Target, the large ribosomal subunit protein eL20 (possibly one domain of it): MKAYRASGTFRSGKRDQPFTLDLVAEDDTDAENRVFSNFGSRHGTPRRFVRIESLETINPSKSTAPVVVAHFRGSATSEEE
Starting antibody, heavy and light variable domains: VH: QVQLVQSGAEVKKPGSSVKVSCKASGGPIPFRNASWVRQAPGQGLEWMGWIGFHIGEPNYAQKFQGRVIITADESSNTAYMELNSLKSEDTAVYYCAKLLLIIWLDGGVKKKELKIIWGQGTMVTVSS VL: DIVLTQTPLSLPVSLGDQASISCRSSQSLLHSKGSTYFHWYLQKPGQSPKLLIYKVSNRSSGVPDRFSGSGSGTDFTLKISRVEAEDLGVYFCSQFGRGPSSTFGAGTKLELK

The predicted pose of the binder on its target:
């Protein structure tokens, strides 16, 4: 599992809005699929209106996103809490 | 719309150094990578090196190893290329470029498009 | 380093002609994951290069369908089915593989006879 940072635009009404999203995925294909699913469920945006314009692996320590923090730090500390 | 704006033309003496800047603006997407390419008058394109901003370590063409320094400042969306120990054959237009991979769904099918955005170029003239 | 050899270096044409430009790589560009990072650019006088064809055969947005790219491994071809005045300029092939480096061919000048 790797940390990814995705950026791009999504349609909100008649306007395109920017996004940046940190997520956990196994590979590039999985990361792409998770980005599209995120917008369908969270923003109510049909997946066809989402454009990914950047997708990169990142150092997990450079993310404050709850899902990234929980995955990479939860694994390291889960037994002690 | 993303644009790459480079610093202005420079005239340099042999043995000196030049530092060219390349600033990304006009879009919501951070400047995540930069390539530097040069073109001597009447000649072809020559790749100099590349940096990924979050990776931090540049990769240089062998010809320029030891003379070129490519850096990036993510906070200012600016990439830099410094070329040292200039010679007359270093007279060229210097370009920065950014790769952009766009991914979307069309009828449920994933589509991908590569775009490359080029700066306007910076003329560097090395003459005695 | 990978060397790209373009032929011809100069291609005089009449408008409406079919044009063909070849590029040969010193090493196979076929990657283990099946991707081939081979591209074509057009540069007009006084302008930055513009991406024309990426990954062998994909036309960049806004590129007319009279442009086609083909090839595999070490041999790649750009074809223009009917040359128009806006197609004149210098064409470059390029490789950008999984390694740290990229290279360009020397260029092919497409010019009127």
């Amino acid at each position: 599992m790797k940390a990814y940072r995705a950026s791009g635009t999504f349609r909100s009404g008649k306007r395109d809005q920017p996004f940046t999203l940190d997520l956990v995925a196994e590979d590039d294909t999985d990361a792409e699929n998770r980005v599209f699913s995120n917008f369908g469920s969270r923003h109510g945006t049909p997946r066809r209106f989402v454009r990914i314009e950047s997708l990169e692996t990142i150092n997990p320590s450079k993310s404050t996103a709850p899902v990234v923090v929980a995955h990479f730090r939860g694994s390291a500390t889960s037994e002690e809490e | 719309q993303v644009q790459l704006v480079q610093s202005g033309a420079e005239v340099k003496k042999p043995g000196s150094s030049v530092k060219v800047s390349c600033k990304a603006s006009g879009g919501p997407i951070p400047f995540r990578n930069a390539s530097w390419v040069r073109q001597a008058p009447g000649q072809g394109l020559e790749w100099m090196g590349w940096i990924g901003f979050h990776i931090g370590e540049p990769n240089y063409a062998q010809k320029f190893q030891g003379r070129v320094i490519i850096t990036a400042d993510e906070s200012s969306n600016t990439a830099y290329m410094e070329l040292n120990s200039l010679k007359s054959e270093d007279t060229a237009v210097y370009y920065c470029a950014k790769l952009l991979l766009i991914i979307w769904l069309d009828g449920g099918v994933k589509k991908k498009e590569l775009k490359i955005i080029w700066g306007q170029g910076t003329m560097v003239t090395v003459s005695s | 380093d990978i060397v790209l050899t373009q032929t011809p270096l100069s291609l005089p044409v009449s408008l409406g002609d079919q044009a063909s430009i070849s590029c040969r790589s010193s090493q196979s560009l076929l990657h283990s994951k099946g991707s081939t990072y081979f591209h074509w650019y057009l540069q007009k006088p006084g302008q930055s290069p513009k991406l024309l064809i990426y990954k062998v055969s994909n036309r960049s947005s806004g590129v007319p369908d009279r442009f086609s790219g083909s090839g595999s491994g070490t041999d790649f071809t750009l074809k223009i089915s009917r040359v128009e005045a806006e197609d004149l300029g210098v064409y470059f092939c390029s490789q950008f593989g999984r390694g740290p480096s990229s290279t360009f061919g020397a260029g092919t000048k497409l010019e009127l006879k």

Residues are numbered sequentially along each chain. Every structure and every outcome below is computed in silico; nothing has been measured.

The site on eL20 combines a helical stretch, D28 to F36, with strand residues V50 to T57, the R47–R48 loop and outlying residues such as R5, P18 and K62. It mixes acids (D28, E32, E53, E56), bases (R5, R47, R51, K62) and greasy surface (F36, I52, L55). The heavy chain does most of the work, chiefly through CDR-H3. There, I103 lies against E32, F36 and I52 and pairs backbone to backbone with I52, W104 covers R51, L105 rests on F36 and R47, and K110 and K112 form salt bridges with E32. In CDR-H1, P28 meets P18. This antibody is the first baseline.

### Design 1: heavy L101F, I103N, L105W

**Problem.** Three CDR-H3 substitutions are made together. Where does the L101F, I103N, L105W variant land relative to the baseline?

**Solution.** Far below it, by prediction, so the baseline stays. The model finds no reliable placement, and the new side chains' contacts cannot be read. In the baseline, I103 and L105 both cover F36, while L101 only grazes the strand at I52 to S54. Polar N103 is probably a poor replacement for a greasy residue against F36 and I52, though the trial cannot separate the three.

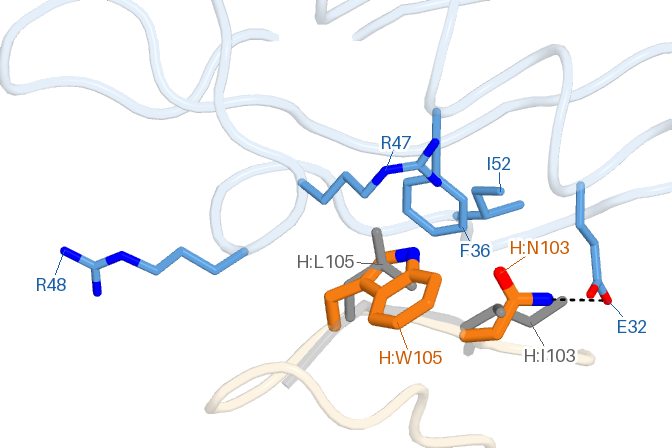
Close-up of heavy I103N and L105W near target E32, F36, R47, R48 and I52, with old side chains gray, new ones orange and target residues blue. These views use one predicted model apiece and draw its polar contacts as dashes; only those that persist from model to model count as bonds in the text.

### Design 2: heavy H54N, L105Y

**Problem.** H54N is in CDR-H2 and L105Y in CDR-H3. Is the pair deleterious to binding of the target?

**Solution.** No; it is predicted to be advantageous, and it becomes the baseline. Y105 keeps L105's packing on F36 and R47 and adds a hydrogen bond to R47. N54 gives up only H54's faint touches around E56 to K62. Nearby, I102 gains R51, while K110 loses its packing on E32 and its hydrogen bond to target N33. A likely reason is that tyrosine offers both an aromatic ring and a polar group.

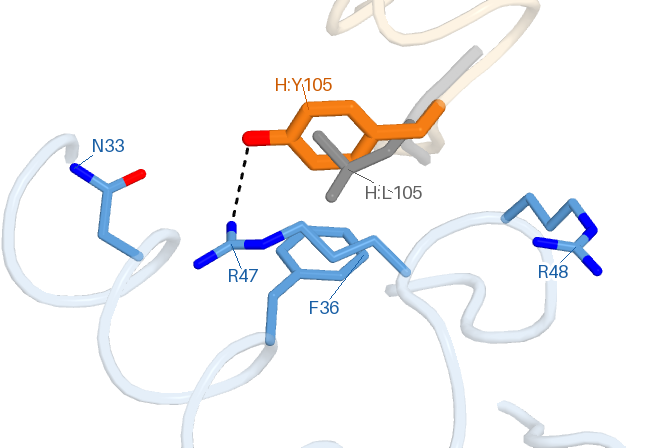
Close-up of heavy L105Y with target N33, F36, R47 and R48.

### Design 3: heavy I103V, Y105E; light R98N

**Problem.** Two substitutions fall in CDR-H3 and one in CDR-L3. Say what I103V, Y105E and light R98N do to the interaction with the target.

**Solution.** They loosen it, according to the model, and the baseline stays. V103 keeps the backbone pairing with I52 but loses side-chain packing on F36 and I52. E105 actually gains a salt bridge with R47, while light N98 loses R98's salt bridge with D28 and heavy K112 loses its own with E32. Valine's smaller size may explain the thinner packing at 103; the new charge pair at 105 does not rescue the set.

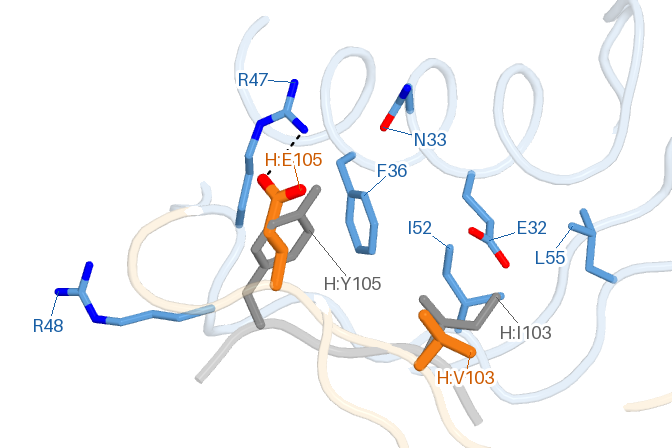
Close-up of heavy I103V and Y105E with target E32, N33, F36, R47, R48, I52 and L55.

### Design 4: heavy I103Y; light K33R

**Problem.** One substitution is in CDR-H3, the other in CDR-L1. Where does the I103Y, light K33R variant land relative to the baseline?

**Solution.** Above it, in the model's estimate, and it is carried forward. Y103 keeps I103's contacts with E32, F36 and I52, including the backbone pairing, and reaches L55 as well. Light R33 forms a salt bridge with D27, where K33 had no steady contact. K110 regains E32 packing and its bond to target N33, but K112 loses its salt bridge with E32. Tyrosine's larger ring probably covers more greasy surface, though light R33 may share the credit.

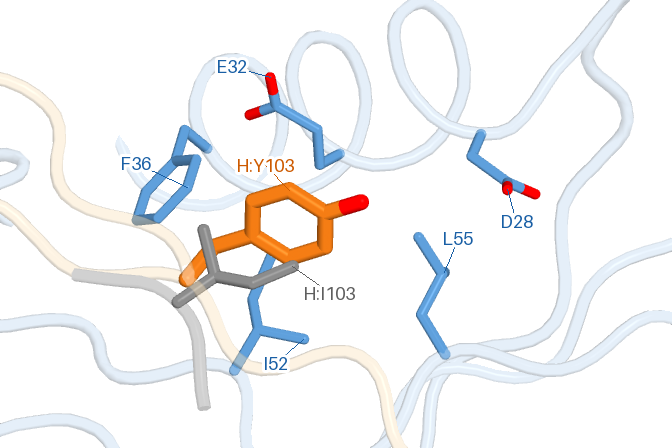
Close-up of heavy I103Y with target D28, E32, F36, I52 and L55.

### Design 5: heavy Y103F, W104R; light R33H

**Problem.** Two neighbors in CDR-H3 change, along with the new CDR-L1 arginine. Is Y103F, W104R, light R33H deleterious to binding of the target?

**Solution.** Yes, strongly deleterious by prediction; the baseline stays. No trustworthy pose emerges, so the replacements' contacts are unknown. At stake are Y103's broad packing, W104's cover over R51 and light R33's salt bridge with D27. R104 would bring a positive charge toward the positive R51, a plausible source of repulsion, but the three effects are not separated.

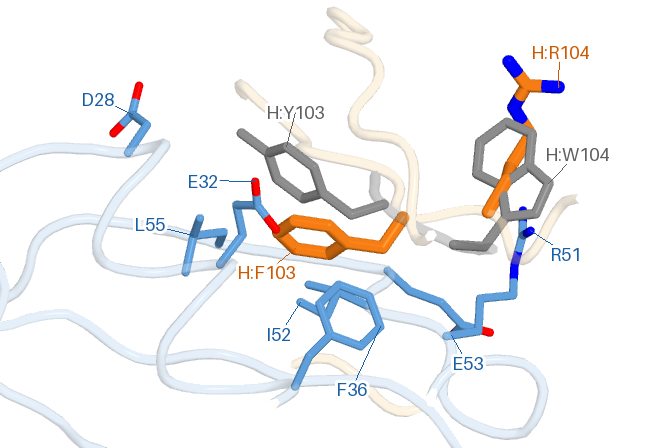
Heavy Y103F and W104R laid onto the earlier design's pose, with target D28, E32, F36, R51, I52, E53 and L55.

### Design 6: heavy L101K, I102V, K110L

**Problem.** All three substitutions lie in CDR-H3. Say what L101K, I102V and K110L do to the interaction with the target.

**Solution.** They tighten it, the model predicts, and the variant becomes the baseline. K101 trades L101's packing on L55 for a salt bridge with D28. V102 holds I102's place on E53. L110 still packs on E32 but drops K110's salt bridge there and its hydrogen bond to target N33. The opposite charges of K101 and D28 may account for the gain, though no variant isolates that change.

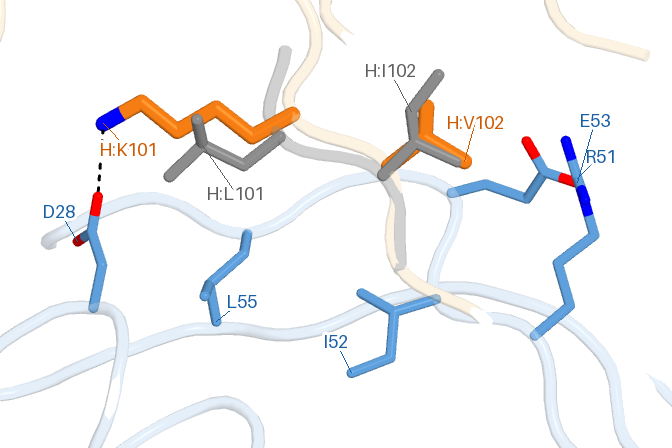
Close-up of heavy L101K and I102V with target D28, R51, I52, E53 and L55.

### Design 7: heavy N33V, W104H; light F38L

**Problem.** The substitutions fall in CDR-H1, CDR-H3 and CDR-L1. Where does the N33V, W104H, light F38L variant land relative to the baseline?

**Solution.** Far below it, by prediction, and the baseline stays. Yet H104 still packs on R51 and even gains a hydrogen bond to it, and K112 recovers a salt bridge with E32. V33 loses a faint touch on E56, and light 38 has no steady contact before or after. The contacts do not account for so large a drop; histidine's smaller ring may cover R51 less well than tryptophan's.

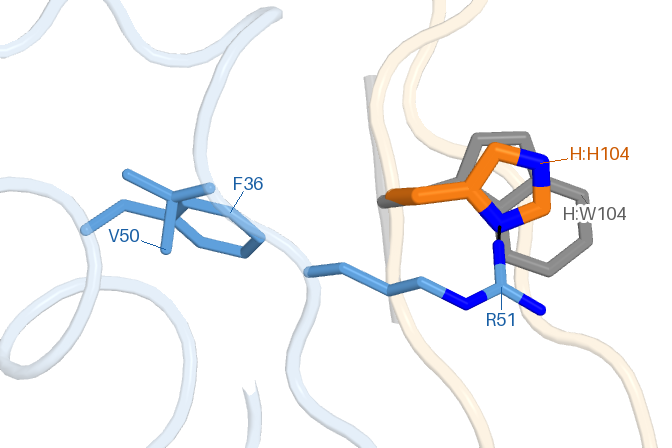
Close-up of heavy W104H with target F36, V50 and R51.

### Design 8: heavy Y103D, Y105T

**Problem.** Both CDR-H3 tyrosines are replaced. Is Y103D, Y105T deleterious to binding of the target?

**Solution.** Yes, and the predicted loss is large; the baseline stays. The model cannot place the variant dependably. The baseline's Y103 spans E32, F36, I52 and L55, and Y105 packs on F36 and R47 with a hydrogen bond to R47. D103 would put a negative charge near the acid E32, which probably hurts, but T105 also removes a ring and may contribute.

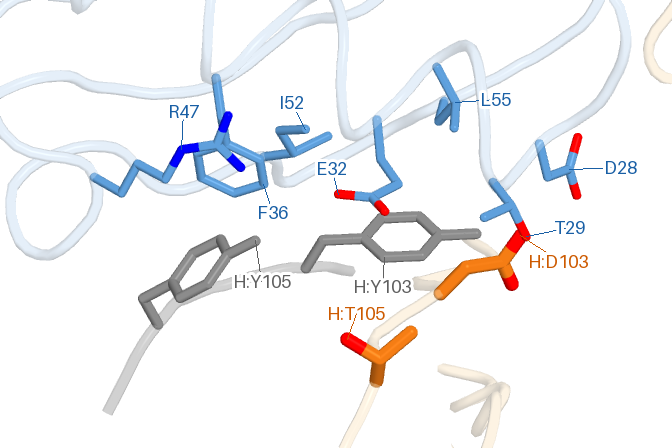
Heavy Y103D and Y105T laid onto the earlier design's pose, with target D28, T29, E32, F36, R47, I52 and L55.

### Design 9: heavy L100N, Y103N

**Problem.** Two CDR-H3 positions become asparagine. Say what L100N and Y103N do to the interaction with the target.

**Solution.** They loosen it badly, in the model's view, and the baseline stays. N103 gains a hydrogen bond to E32 and keeps E32, F36, I52 and the backbone pairing, but it loses L55. N100 only brushes E53 and S54, as L100 did. The likeliest reason is that a small polar side chain does not replace tyrosine's ring on greasy surface, even with an extra hydrogen bond.

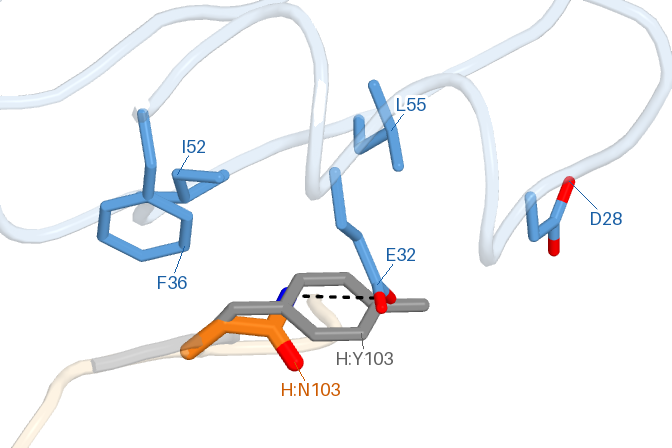
Close-up of heavy Y103N with target D28, E32, F36, I52 and L55.

### Design 10: heavy P30R, I55H, W104Q

**Problem.** One substitution is made in each heavy-chain CDR. Where does the P30R, I55H, W104Q variant land relative to the baseline?

**Solution.** Far below it, as predicted, so the baseline stays. The whole pose shifts. R30 loses P30's packing on R5, K98 loses its salt bridge with E56, and Y103 comes off F36. Q104 still packs on R51, and position 55 has no steady contact either way. Glutamine lacks tryptophan's broad aromatic surface, which may matter here, but the shift blurs any single cause.

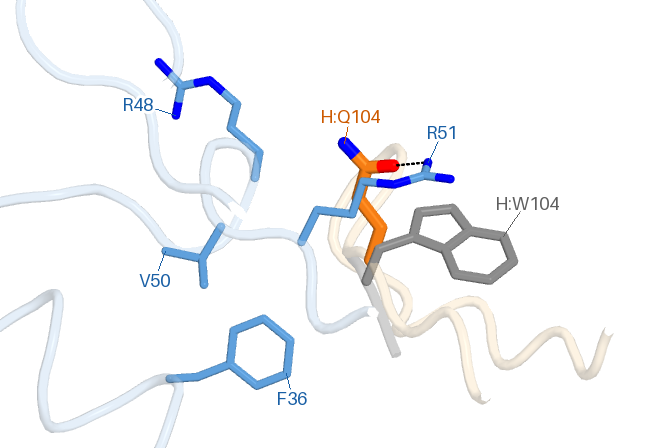
Close-up of heavy W104Q with target F36, R48, V50 and R51.

### Design 11: heavy L100Y, V102R

**Problem.** Two CDR-H3 residues grow larger. Is L100Y, V102R deleterious to binding of the target?

**Solution.** Yes, severely so by prediction; the baseline stays. R102 keeps V102's packing on E53 and adds a salt bridge with it, but its charge also sits close to R51. Y100 touches E53 and S54 as lightly as L100 did. Repulsion between the two arginines may outweigh the new salt bridge, though L100Y could also play a part.

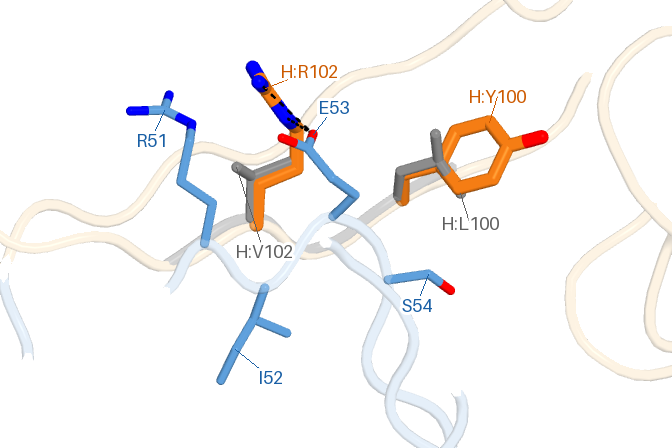
Close-up of heavy V102R and L100Y with target R51, I52, E53 and S54.

### Design 12: heavy Y103F, L110I

**Problem.** Both substitutions are subtle ones in CDR-H3. Say what Y103F and L110I do to the interaction with the target.

**Solution.** They loosen it greatly, the model predicts, and the baseline stays. F103 keeps every listed contact of Y103: E32, F36, I52, L55 and the backbone pairing. I110 moves from E32 to F36, V102 comes off E53, and K112 gains a salt bridge with E32. These changes do not clearly explain the size of the loss. Phenylalanine lacks tyrosine's polar hydroxyl, which may count for something.

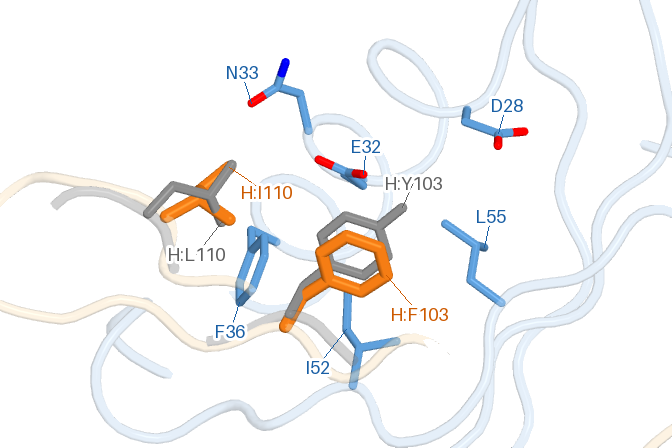
Close-up of heavy Y103F and L110I with target D28, E32, N33, F36, I52 and L55.

### Design 13: heavy R32I, L100N, V102N

**Problem.** One CDR-H1 and two CDR-H3 substitutions are combined. Where does the R32I, L100N, V102N variant land relative to the baseline?

**Solution.** Below it, by prediction, and the baseline stays. I32 loses R32's light touches on E56, T57 and I58. N100 still grazes E53 and S54, and N102 still packs on E53. With so little else changed, losing a positive charge near E56 is one possible reason, but the contacts leave the matter open.

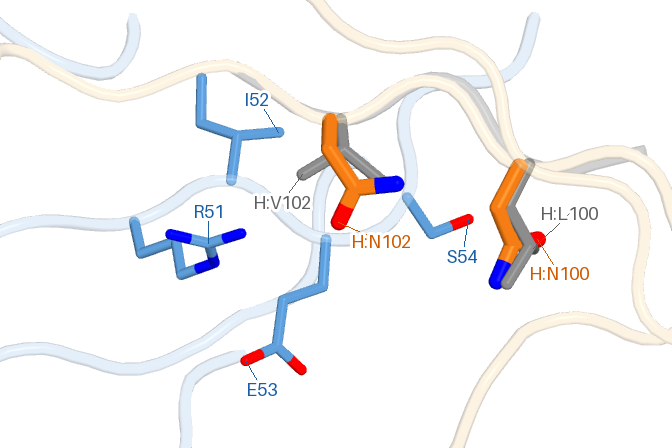
Close-up of heavy V102N and L100N with target R51, I52, E53 and S54.

### Design 14: heavy P30S, Y103V

**Problem.** P30S is in CDR-H1 and Y103V in CDR-H3. Is the pair deleterious to binding of the target?

**Solution.** Yes, deleterious in the model's estimate; the baseline stays. V103 keeps E32, F36, I52 and the backbone pairing but loses L55. S30 gives up P30's packing on R5 for a faint touch on E56. K112 gains a salt bridge with E32 as L110 leaves that residue. Valine is smaller than tyrosine and has no ring, which fits the lost reach, though P30S may add to the loss.

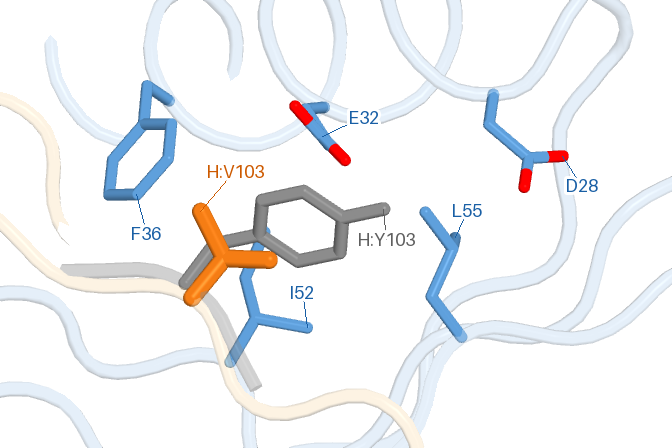
Close-up of heavy Y103V with target D28, E32, F36, I52 and L55.

### Design 15: heavy N33D, L100V, Y105L

**Problem.** One CDR-H1 and two CDR-H3 substitutions are combined. Say what N33D, L100V and Y105L do to the interaction with the target.

**Solution.** They loosen it drastically, according to the prediction, and the baseline stays. The model gives no dependable pose. Y105's packing on F36 and R47 and its hydrogen bond to R47 are at risk, while N33 and L100 make only slight contacts in the baseline. L105 is the starting residue, so it need not be ruinous alone; D33 would place an acid near E56, a possible source of repulsion.

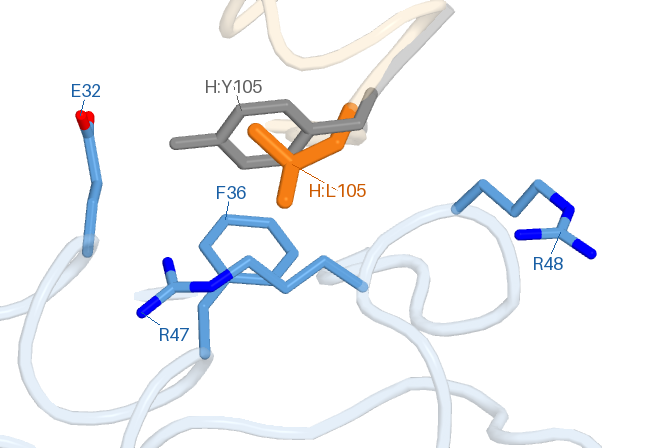
Close-up of heavy Y105L with target E32, F36, R47 and R48.

### Design 16: heavy I55L, G56D, K111I

**Problem.** Two substitutions are in CDR-H2 and one in CDR-H3. Where does the I55L, G56D, K111I variant land relative to the baseline?

**Solution.** Above it, by prediction, and it becomes the baseline. D56 forms a salt bridge with K62, where G56 had no steady contact. Positions 55 and 111 touch nothing steadily before or after, and L110 moves from E32 to F36. The new pairing of opposite charges is the likeliest reason, although the other two substitutions are not ruled out.

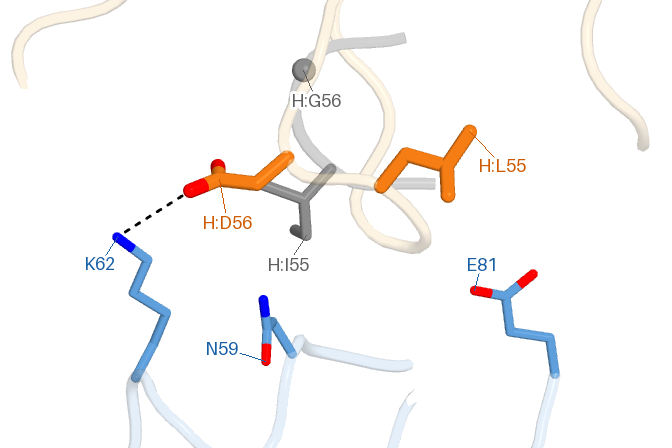
Close-up of heavy G56D and I55L with target N59, K62 and E81.

### Design 17: heavy D56N, Y105W; light Y37F

**Problem.** The substitutions fall in CDR-H2, CDR-H3 and CDR-L1. Is D56N, Y105W, light Y37F deleterious to binding of the target?

**Solution.** Yes, heavily deleterious by prediction; the baseline stays. No reliable pose is found. The baseline has D56 bridged to K62 and Y105 on F36 and R47, while light Y37 makes no steady contact. Uncharged N56 cannot keep a salt bridge with K62, which may contribute, but W105 is equally suspect.

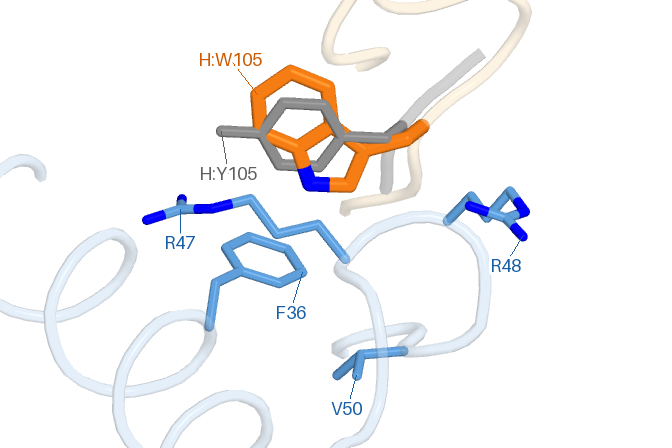
Close-up of heavy Y105W with target F36, R47, R48 and V50.

### The final baseline

The best design overall is the one that gained I55L, G56D and K111I, on top of the earlier gains. It is predicted to be far better than the starting antibody.

Final antibody, heavy and light variable domains: VH: QVQLVQSGAEVKKPGSSVKVSCKASGGPIPFRNASWVRQAPGQGLEWMGWIGFNLDEPNYAQKFQGRVIITADESSNTAYMELNSLKSEDTAVYYCAKLLKVYWYDGGVLIKELKIIWGQGTMVTVSS VL: DIVLTQTPLSLPVSLGDQASISCRSSQSLLHSRGSTYFHWYLQKPGQSPKLLIYKVSNRSSGVPDRFSGSGSGTDFTLKISRVEAEDLGVYFCSQFGRGPSSTFGAGTKLELK

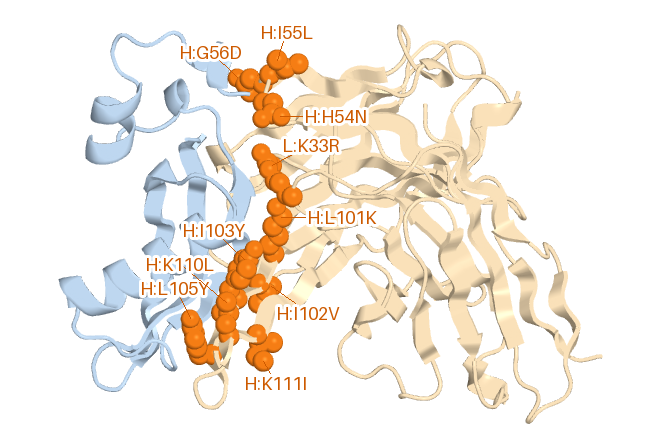
The whole final complex, with the target pale blue, the binder pale orange and the side chains that differ from the start shown as orange spheres.

### What this target wants from a binder

The predictions favor a heavy-chain interface centered on CDR-H3. Position 103 favors tyrosine, which packs across E32, F36, I52 and L55; the variants with asparagine, aspartate, valine or phenylalanine there all fall, though always with other substitutions present. Position 104 favors tryptophan over R51, since the sets carrying arginine, histidine or glutamine all drop far. Position 105 favors tyrosine, which pairs ring packing on F36 with a hydrogen bond to R47; glutamate, threonine, leucine and tryptophan all appear in losing sets.

Around this core, complementary charge looks useful: K101 with D28, K98 with E56 and D56 with K62. Position 102 seems to suit a small greasy residue beside E53, and L110 offers greasy cover on F36. In CDR-H1, P30 on R5 and N33 near E56 are best left alone on present evidence.

The predictions advise against adding positive charge near R51, negative charge near E32, or small polar side chains where an aromatic ring covers greasy surface. A new hydrogen bond or salt bridge does not guarantee a gain, as the variants with Y103N, V102R and Y105E show. Because every trial combines substitutions, these are leanings rather than proven rules for single positions.